# Reading a nanobody interface with a Vibrio helix-turn-helix protein

The surface this nanobody covers is a patch of helices and loops where nonpolar side chains lie among polar and charged groups. It belongs to a helix-turn-helix domain protein from Vibrio, and the sequence here may be just one domain of it.

Target sequence: MKTNEHEQQSEPLYISDEQIRDLLDISQPTLWRLTKNGGLPESISGMRGKRPYAKFKAWAIERGMMTATQFLRL

Starting nanobody (VHH): EVQLVESGGGLVQAGGSLRLSCAASGFTFEFYAVGWYRQAPGKQRVVVASITANGNIEYANSVKGRFTISRDNAKNTVYLQMNSLKPEDTAVYYCARGYVWNEKYVTSWGQGTQVTVSS

Here is the predicted structure of the unmutated complex.
Amino acid sequence: MKTNEHEQQSEPLYISDEQIRDLLDISQPTLWRLTKNGGLPESISGMRGKRPYAKFKAWAIERGMMTATQFLRL
Amino acid sequence: EVQLVESGGGLVQAGGSLRLSCAASGFTFEFYAVGWYRQAPGKQRVVVASITANGNIEYANSVKGRFTISRDNAKNTVYLQMNSLKPEDTAVYYCARGYVWNEKYVTSWGQGTQVTVSS
């Protein structure tokens, strides 16, 4: 069993629009409005409907977009 | 300049109700979570309730069923309706902006409003 040095705790590279909608409990139109006017990181060029996970997480924390319960699912 | 200004505190008998308001300015209110903390005499400031930009709500266990948080984005205001008040609810109540469930991520605070619940 690995403990300290071999622990593999990596965040995903991407988060999909569907995952964001489920996590934040929002509609697709709301997700688009947040992208256009609310600072939500845009989809990755060439990867429709997928966004940078790390940028999404930083944005969500800065804006407080999640409850404590929702944050646990991230 | 970001400002959060609380009002609505006061003295009330146990079992009574109060409604707190927090008027926000200096930022795009609709894109931020806001919430309430409280600090009882001699104790640490603790979270009470939060409401996210998209309306998701969470409460501390000690206030569930008695307190209701809401927001009015047109008025840049967040509210805390406090019902069935108990003496242990006596505290200074603070409005907070940001990820309110970890004090380290609160980005702005109000000056607070005193709530006193007499037995």

Every structure and every change in binding below is computed, and nothing has been measured. Residues are numbered sequentially along each chain, not by an antibody scheme.

The patch includes target L24, I26, R33, L34, N37 and G38, along with the stretch from I61 to F71, where the loop G64–T67 joins two helices. The binder meets it with its three variable loops, CDR1, CDR2 and CDR3. Each mutant makes one swap in the parent, meaning the best binder so far, and is compared with it. A swap is carried forward only where stated.

## 1. E58K

Problem: Binder E58 lies in CDR2. What happens when lysine reverses its charge?

Solution: Predicted affinity is far lower. In the parent, E58 rests against target T67 and A68, and hydrogen-bonds to the backbone of A68 and T69 and to the T69 side chain. The mutant has no reliable bound structure. A carboxylate suits the free backbone NH groups at the start of a helix, and lysine's inability to accept their hydrogen bonds probably matters.

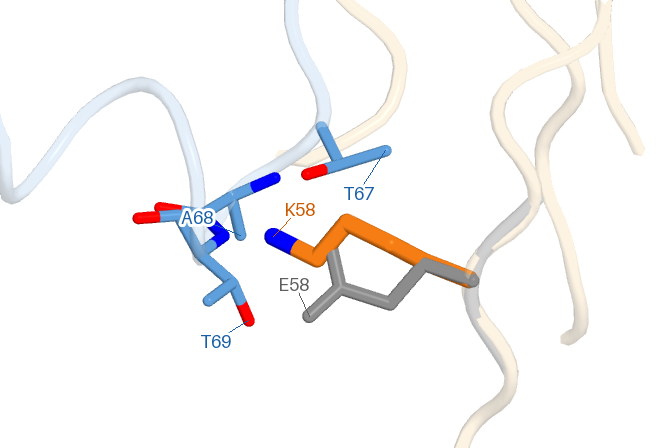
E58K laid onto the parent's pose, with the old side chain in gray, the new one in orange and target T67, A68 and T69 in blue. Throughout, dashed lines are the polar contacts of just the one model drawn; some don't hold up in repeat predictions, and the text doesn't count them.

## 2. E58V

Problem: How does a small, uncharged valine fare at the same position?

Solution: This swap also gives much lower predicted affinity, and the binder cannot be placed with confidence. Valine brings no positive charge, yet it cannot replace glutamate's hydrogen bonds to target A68 and T69 either. Losing the carboxylate is therefore a plausible cause in both cases.

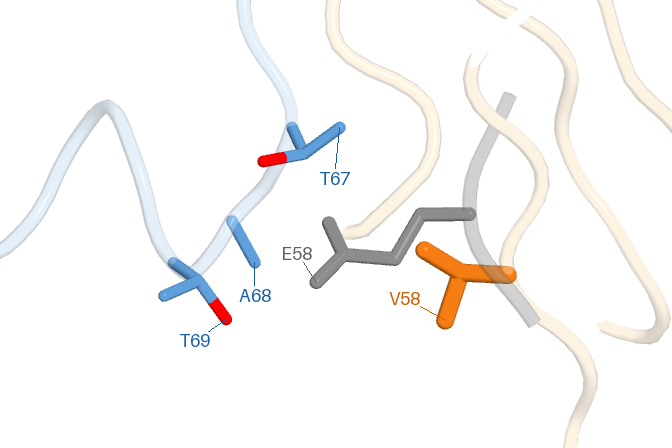
E58V beside target T67, A68 and T69.

## 3. Y99E

Problem: In CDR3, glutamate replaces binder Y99. What follows from trading a ring for an acid?

Solution: Predicted affinity falls sharply. The tyrosine lies against target G64 and F71, while the mutant's position is uncertain. Glycine leaves its backbone accessible to a flat ring and phenylalanine offers a nonpolar partner, so a charged group is probably a poor match here.

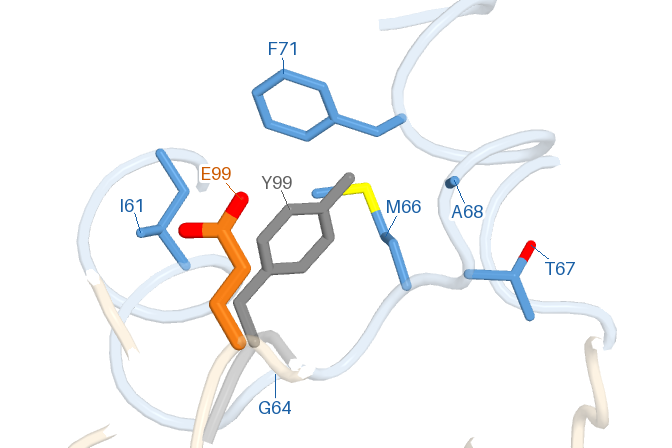
Y99E overlaid on the parent's pose, near target G64, M66, A68 and F71.

## 4. A33E

Problem: Binder A33 is a small CDR1 residue. What does glutamate do in its place?

Solution: The mutant is far below the parent in predicted affinity. A33 makes a backbone-to-backbone hydrogen bond with target R63 and sits against G64. No dependable complex emerges for the mutant, but such a close approach of the chains may leave little room for a long, charged side chain.

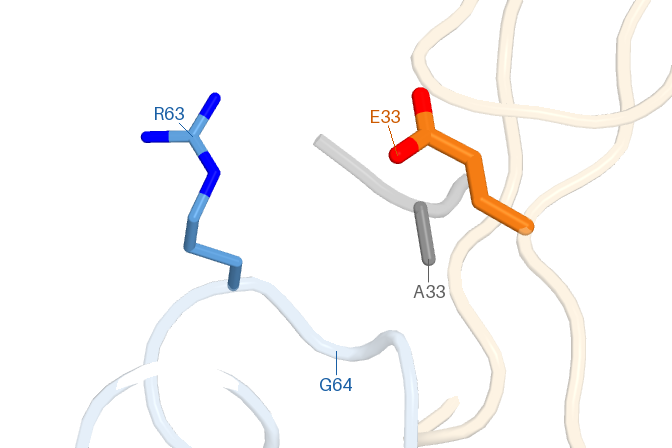
A33E with target R63 and G64.

## 5. F31N

Problem: What is the effect of swapping binder F31, in CDR1, for asparagine?

Solution: Much lower predicted affinity results. The phenylalanine covers target L34, N37 and G38, and without it the binding arrangement is unresolved. A smaller, polar amide probably cannot replace the ring's broad contact with leucine and the nearby backbone.

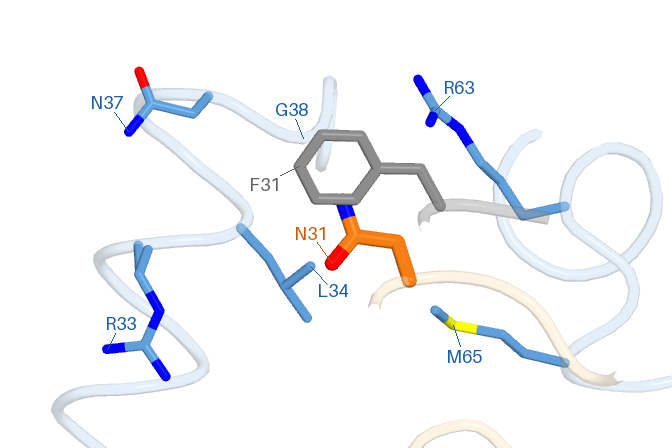
F31N among target residues including L34, N37 and G38.

## 6. F31T

Problem: Threonine has both a methyl and a hydroxyl group. How does it serve at binder position 31?

Solution: Predicted affinity is again far lower than the parent's. There is no trustworthy placement from which to read new contacts. Threonine is partly nonpolar, but seems too short to span target L34, N37 and G38 as the ring does.

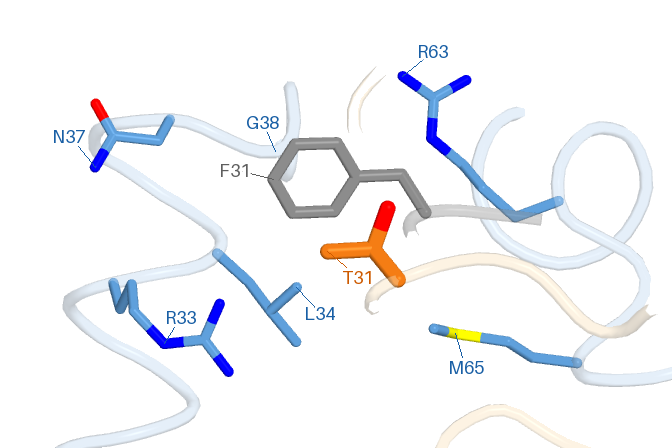
F31T near target L34, N37 and G38.

## 7. Y32D

Problem: Next along CDR1, binder Y32 becomes aspartate. Which way does the prediction move?

Solution: It moves to much lower affinity. Y32 lies against target R63, and the mutant yields no convincing complex. Aspartate could in principle pair with arginine, but the result suggests that a broad ring serves better here than a short side chain of opposite charge.

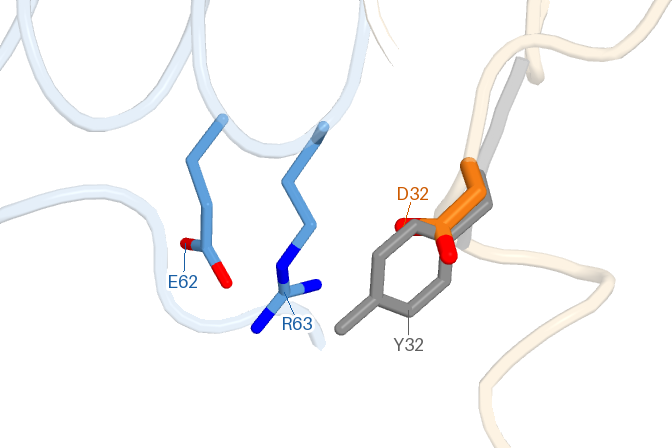
Y32D superimposed on the parent's pose, with target E62 and R63.

## 8. Y105I

Problem: Binder Y105 belongs to CDR3. What comes of making it isoleucine?

Solution: Predicted affinity drops steeply. The tyrosine contacts target I61, whereas the mutant cannot be positioned reliably. Isoleucine is a reasonable chemical partner for another isoleucine, so the ring's reach or shape may matter more than nonpolar character alone.

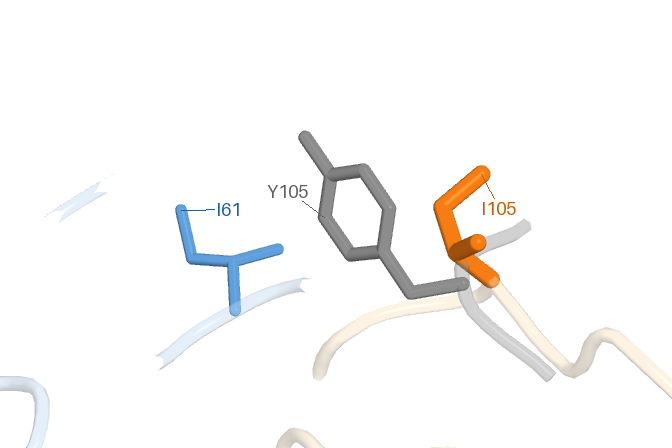
Y105I laid onto the parent's pose beside target I61.

## 9. N56L

Problem: In CDR2, leucine replaces the similarly sized but polar binder N56. How does the mutant compare?

Solution: Predicted affinity is higher, and N56L becomes part of the parent. Asparagine hydrogen-bonds to the backbone of target L24, while leucine gives up that bond and leans on target T67. Binder Y105 also gains contact with target F71. The new packing apparently outweighs the lost bond, perhaps because a polar group must shed water to make such a bond and gains little overall.

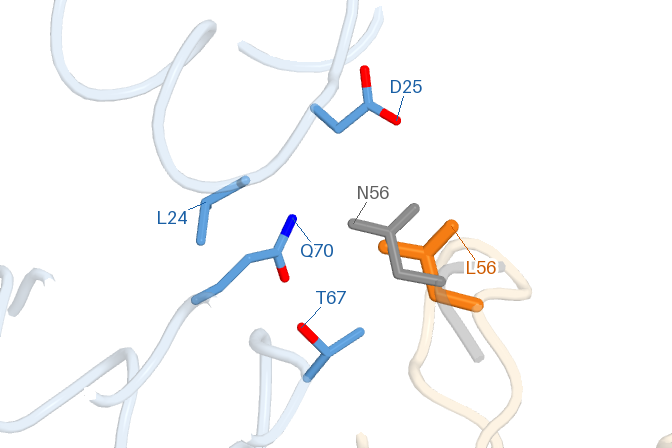
N56L with target L24, D25, T67 and Q70.

## 10. Y99R

Problem: The parent now carries N56L. What does arginine do in place of Y99 in its CDR3?

Solution: The swap leaves predicted affinity far lower. Nothing can be said confidently about the arginine's contacts. Although it is long and has a flat end, its charge probably suits the surface around target G64 and F71 as poorly as glutamate's does.

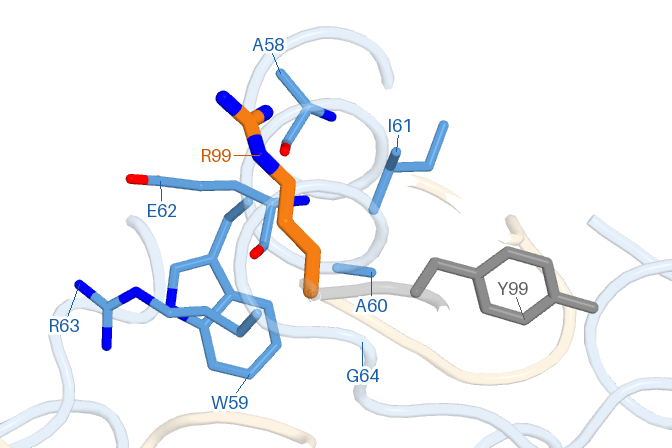
Y99R overlaid on the parent's pose, with target A58 through G64.

## 11. F31K

Problem: What happens when long, flexible lysine takes over from binder F31 in CDR1?

Solution: Affinity is predicted to be much lower, with no well-defined complex. Lysine has length but lacks the flat face that phenylalanine presents to target L34, N37 and G38. Taken with asparagine and threonine, it points to a need for nonpolar bulk here.

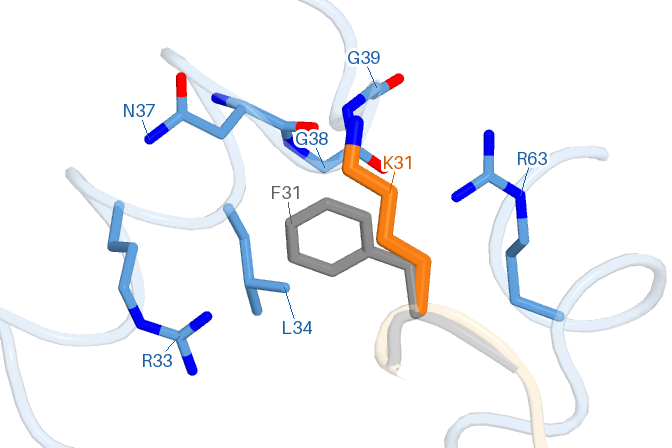
F31K laid onto the parent's pose near target R33, L34, N37 and G38.

## 12. Y99H

Problem: Histidine offers a different aromatic ring at binder position 99. How does it compare with tyrosine?

Solution: Its predicted affinity is far lower, and the bound arrangement is uncertain. Aromatic character alone seems insufficient against target G64 and F71. Histidine is smaller and more polar than tyrosine, and either difference could spoil the fit.

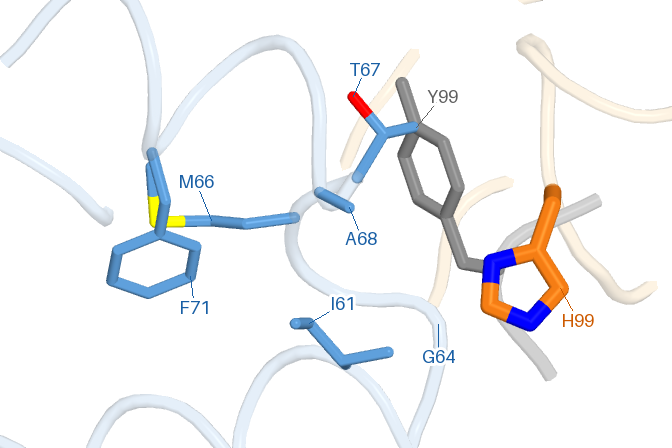
Y99H beside target G64, M66, A68 and F71.

## 13. G98N

Problem: Binder G98, in CDR3, has no side chain. What is the result of changing it to asparagine?

Solution: There is a large fall in predicted affinity. Glycine only grazes target I61, E62, R63 and G64, and the mutant has no credible placement, so contacts do not explain the loss. A side chain may crowd the interface, or the loop may need a backbone shape that glycine adopts more easily.

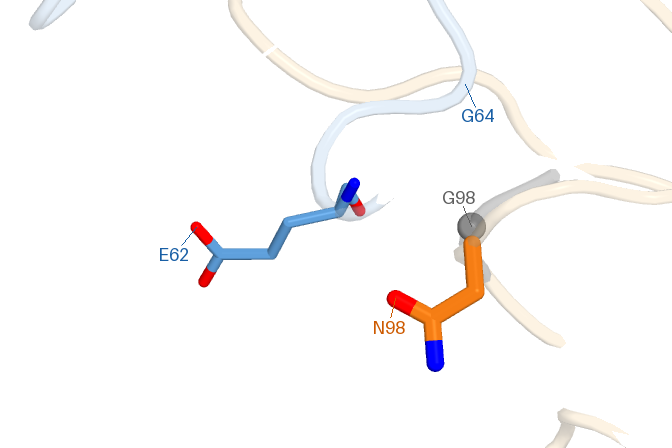
G98N superimposed on the parent's pose, with target E62 and G64.

## 14. E58K

Problem: With L56 nearby in CDR2, how does the binder respond to lysine at position 58?

Solution: As before, predicted affinity is far lower. In this parent E58 touches target T67 and A68 and hydrogen-bonds to the A68 backbone, though no longer to T69. The lysine mutant again cannot be placed reliably, suggesting that glutamate matters even without the T69 bonds.

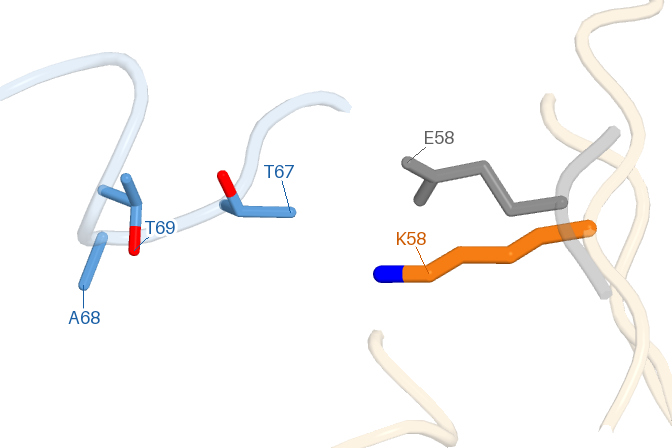
E58K near target T67, A68 and T69.

## 15. N54F

Problem: Binder N54, in CDR2, becomes phenylalanine. What does exchanging an amide for a ring do?

Solution: The mutant has higher predicted affinity, so N54F joins N56L in the parent. Asparagine hydrogen-bonds to the backbone of target L24 and touches I26. Phenylalanine loses the bond but nestles among target L24, I26, L34 and M65. These side chains form a hydrophobic cluster, and shielding it from water is the likely source of the gain.

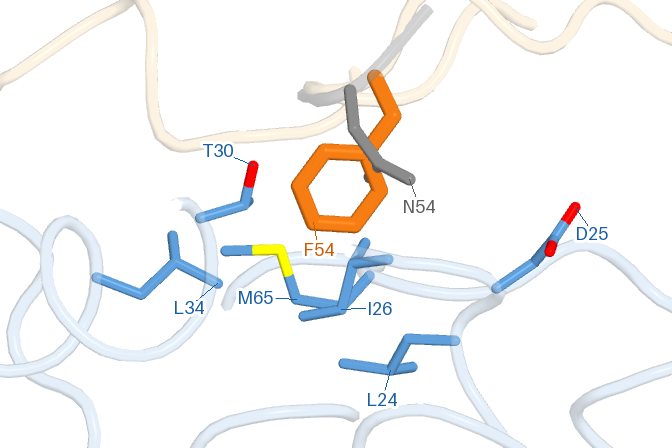
N54F with target L24, I26, T30, L34 and M65.

## 16. T52Q

Problem: In the N56L/N54F parent, glutamine replaces T52 of CDR2. What is the outcome?

Solution: Predicted affinity is much lower. Threonine only brushes target G64, M66 and T67, while glutamine forms a hydrogen bond to the G64 backbone. However, binder L56 loses contact with target T67, and binder Y99 with target A68. The longer side chain appears to make its bond at the expense of the surrounding fit.

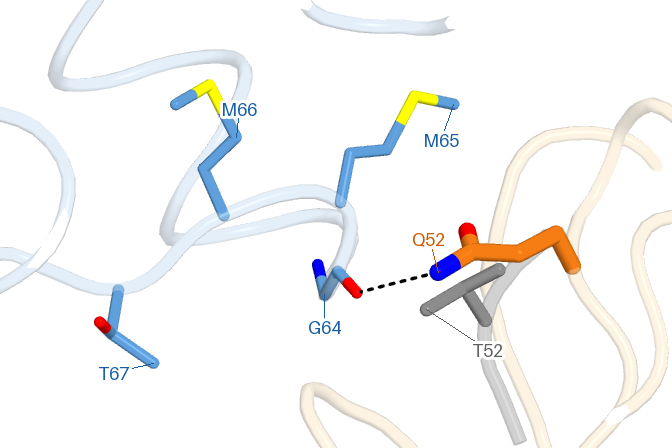
T52Q alongside target G64, M65, M66 and T67.

## 17. E58T

Problem: How does threonine, polar but neutral, perform in place of binder E58 in CDR2?

Solution: It lowers predicted affinity. Glutamate's packing against target T67 and A68 and its bond to the A68 backbone give way to a faint touch on T67. Binder W101 also parts from target A68, and binder Y105 from target F71. Threonine can accept hydrogen bonds, so the position probably calls for glutamate's reach or charge as well.

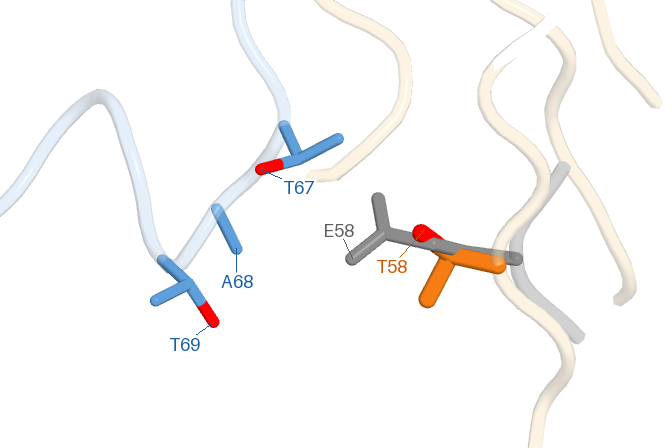
E58T with target T67, A68 and T69.

## 18. Y99F

Problem: Phenylalanine at binder position 99 removes the tyrosine's hydroxyl. What does this CDR3 swap do?

Solution: Predicted affinity is essentially unchanged, and the parent keeps Y99. Both rings lie against target G64, M66, A68 and F71, although in the mutant binder Y105 loses contact with target F71. Set beside glutamate, arginine and histidine, this suggests that the six-membered ring does the work and the hydroxyl adds little.

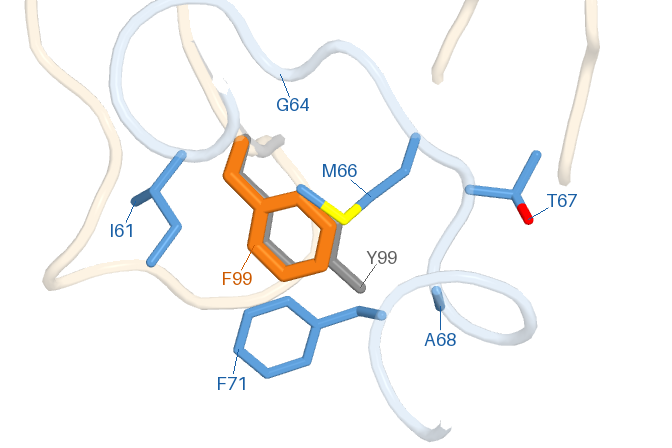
Y99F among target G64, M66, A68 and F71.

## 19. T107R

Problem: Binder T107 sits toward the end of CDR3. What happens when it becomes arginine?

Solution: Predicted affinity comes out lower. Threonine scarcely reaches target E62, while arginine rests against it without forming a salt bridge. The added contact does not explain the decline, though restraining a long, charged side chain may cost more than it returns.

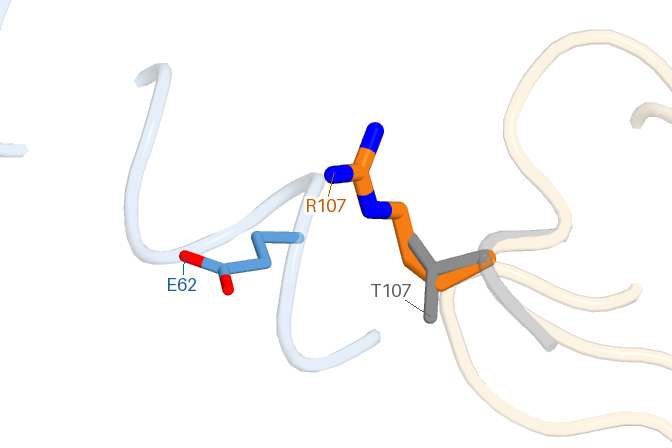
T107R beside target E62.

## The best design

The best design is N54F/N56L, with both swaps in CDR2. Its predicted affinity is far higher than the starting nanobody's, and its interface is modelled with moderate confidence.

Final sequence: EVQLVESGGGLVQAGGSLRLSCAASGFTFEFYAVGWYRQAPGKQRVVVASITAFGLIEYANSVKGRFTISRDNAKNTVYLQMNSLKPEDTAVYYCARGYVWNEKYVTSWGQGTQVTVSS

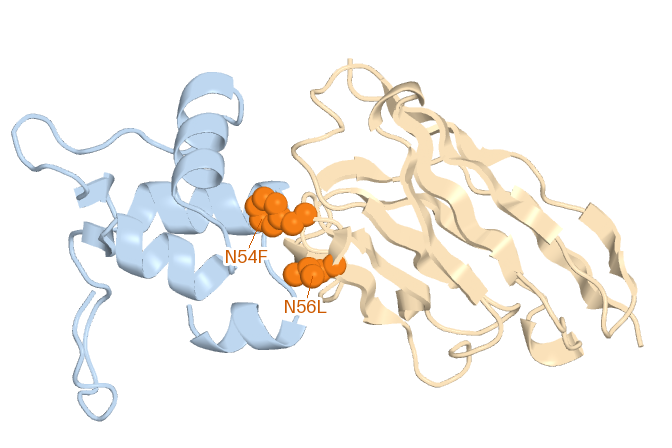
The whole final complex, with the target in pale blue, the binder in pale orange and the N54F/N56L side chains as orange spheres.

## What this target wants from a binder

In the binder's CDR1, the predictions favor a large nonpolar ring at position 31, over target L34, N37 and G38. They prefer tyrosine to aspartate at binder position 32, where in the final design it both packs against and hydrogen-bonds to target E62 and R63. A small residue seems best at binder position 33, whose backbone pairs with that of target R63.

In CDR2, they favor phenylalanine at 54 for the target's L24, I26, L34 and M65 cluster, leucine at 56 against target T67, and glutamate at 58 to reach the backbone of target A68.

In CDR3, they favor tyrosine or phenylalanine at 99, over target G64, M66, A68 and F71, and tyrosine at 105, against target I61 and F71. Binder W101 touches target A68, but no swap tests its importance.

The predictions argue against replacing the binder's rings at 31, 32, 99 and 105 with charged or markedly smaller side chains, giving up E58, or enlarging A33, T52, G98 or T107. They also suggest judging a hydrogen bond by its surroundings: both retained swaps trade one for nonpolar packing, whereas T52Q gains one, loses nearby packing and has far lower predicted affinity.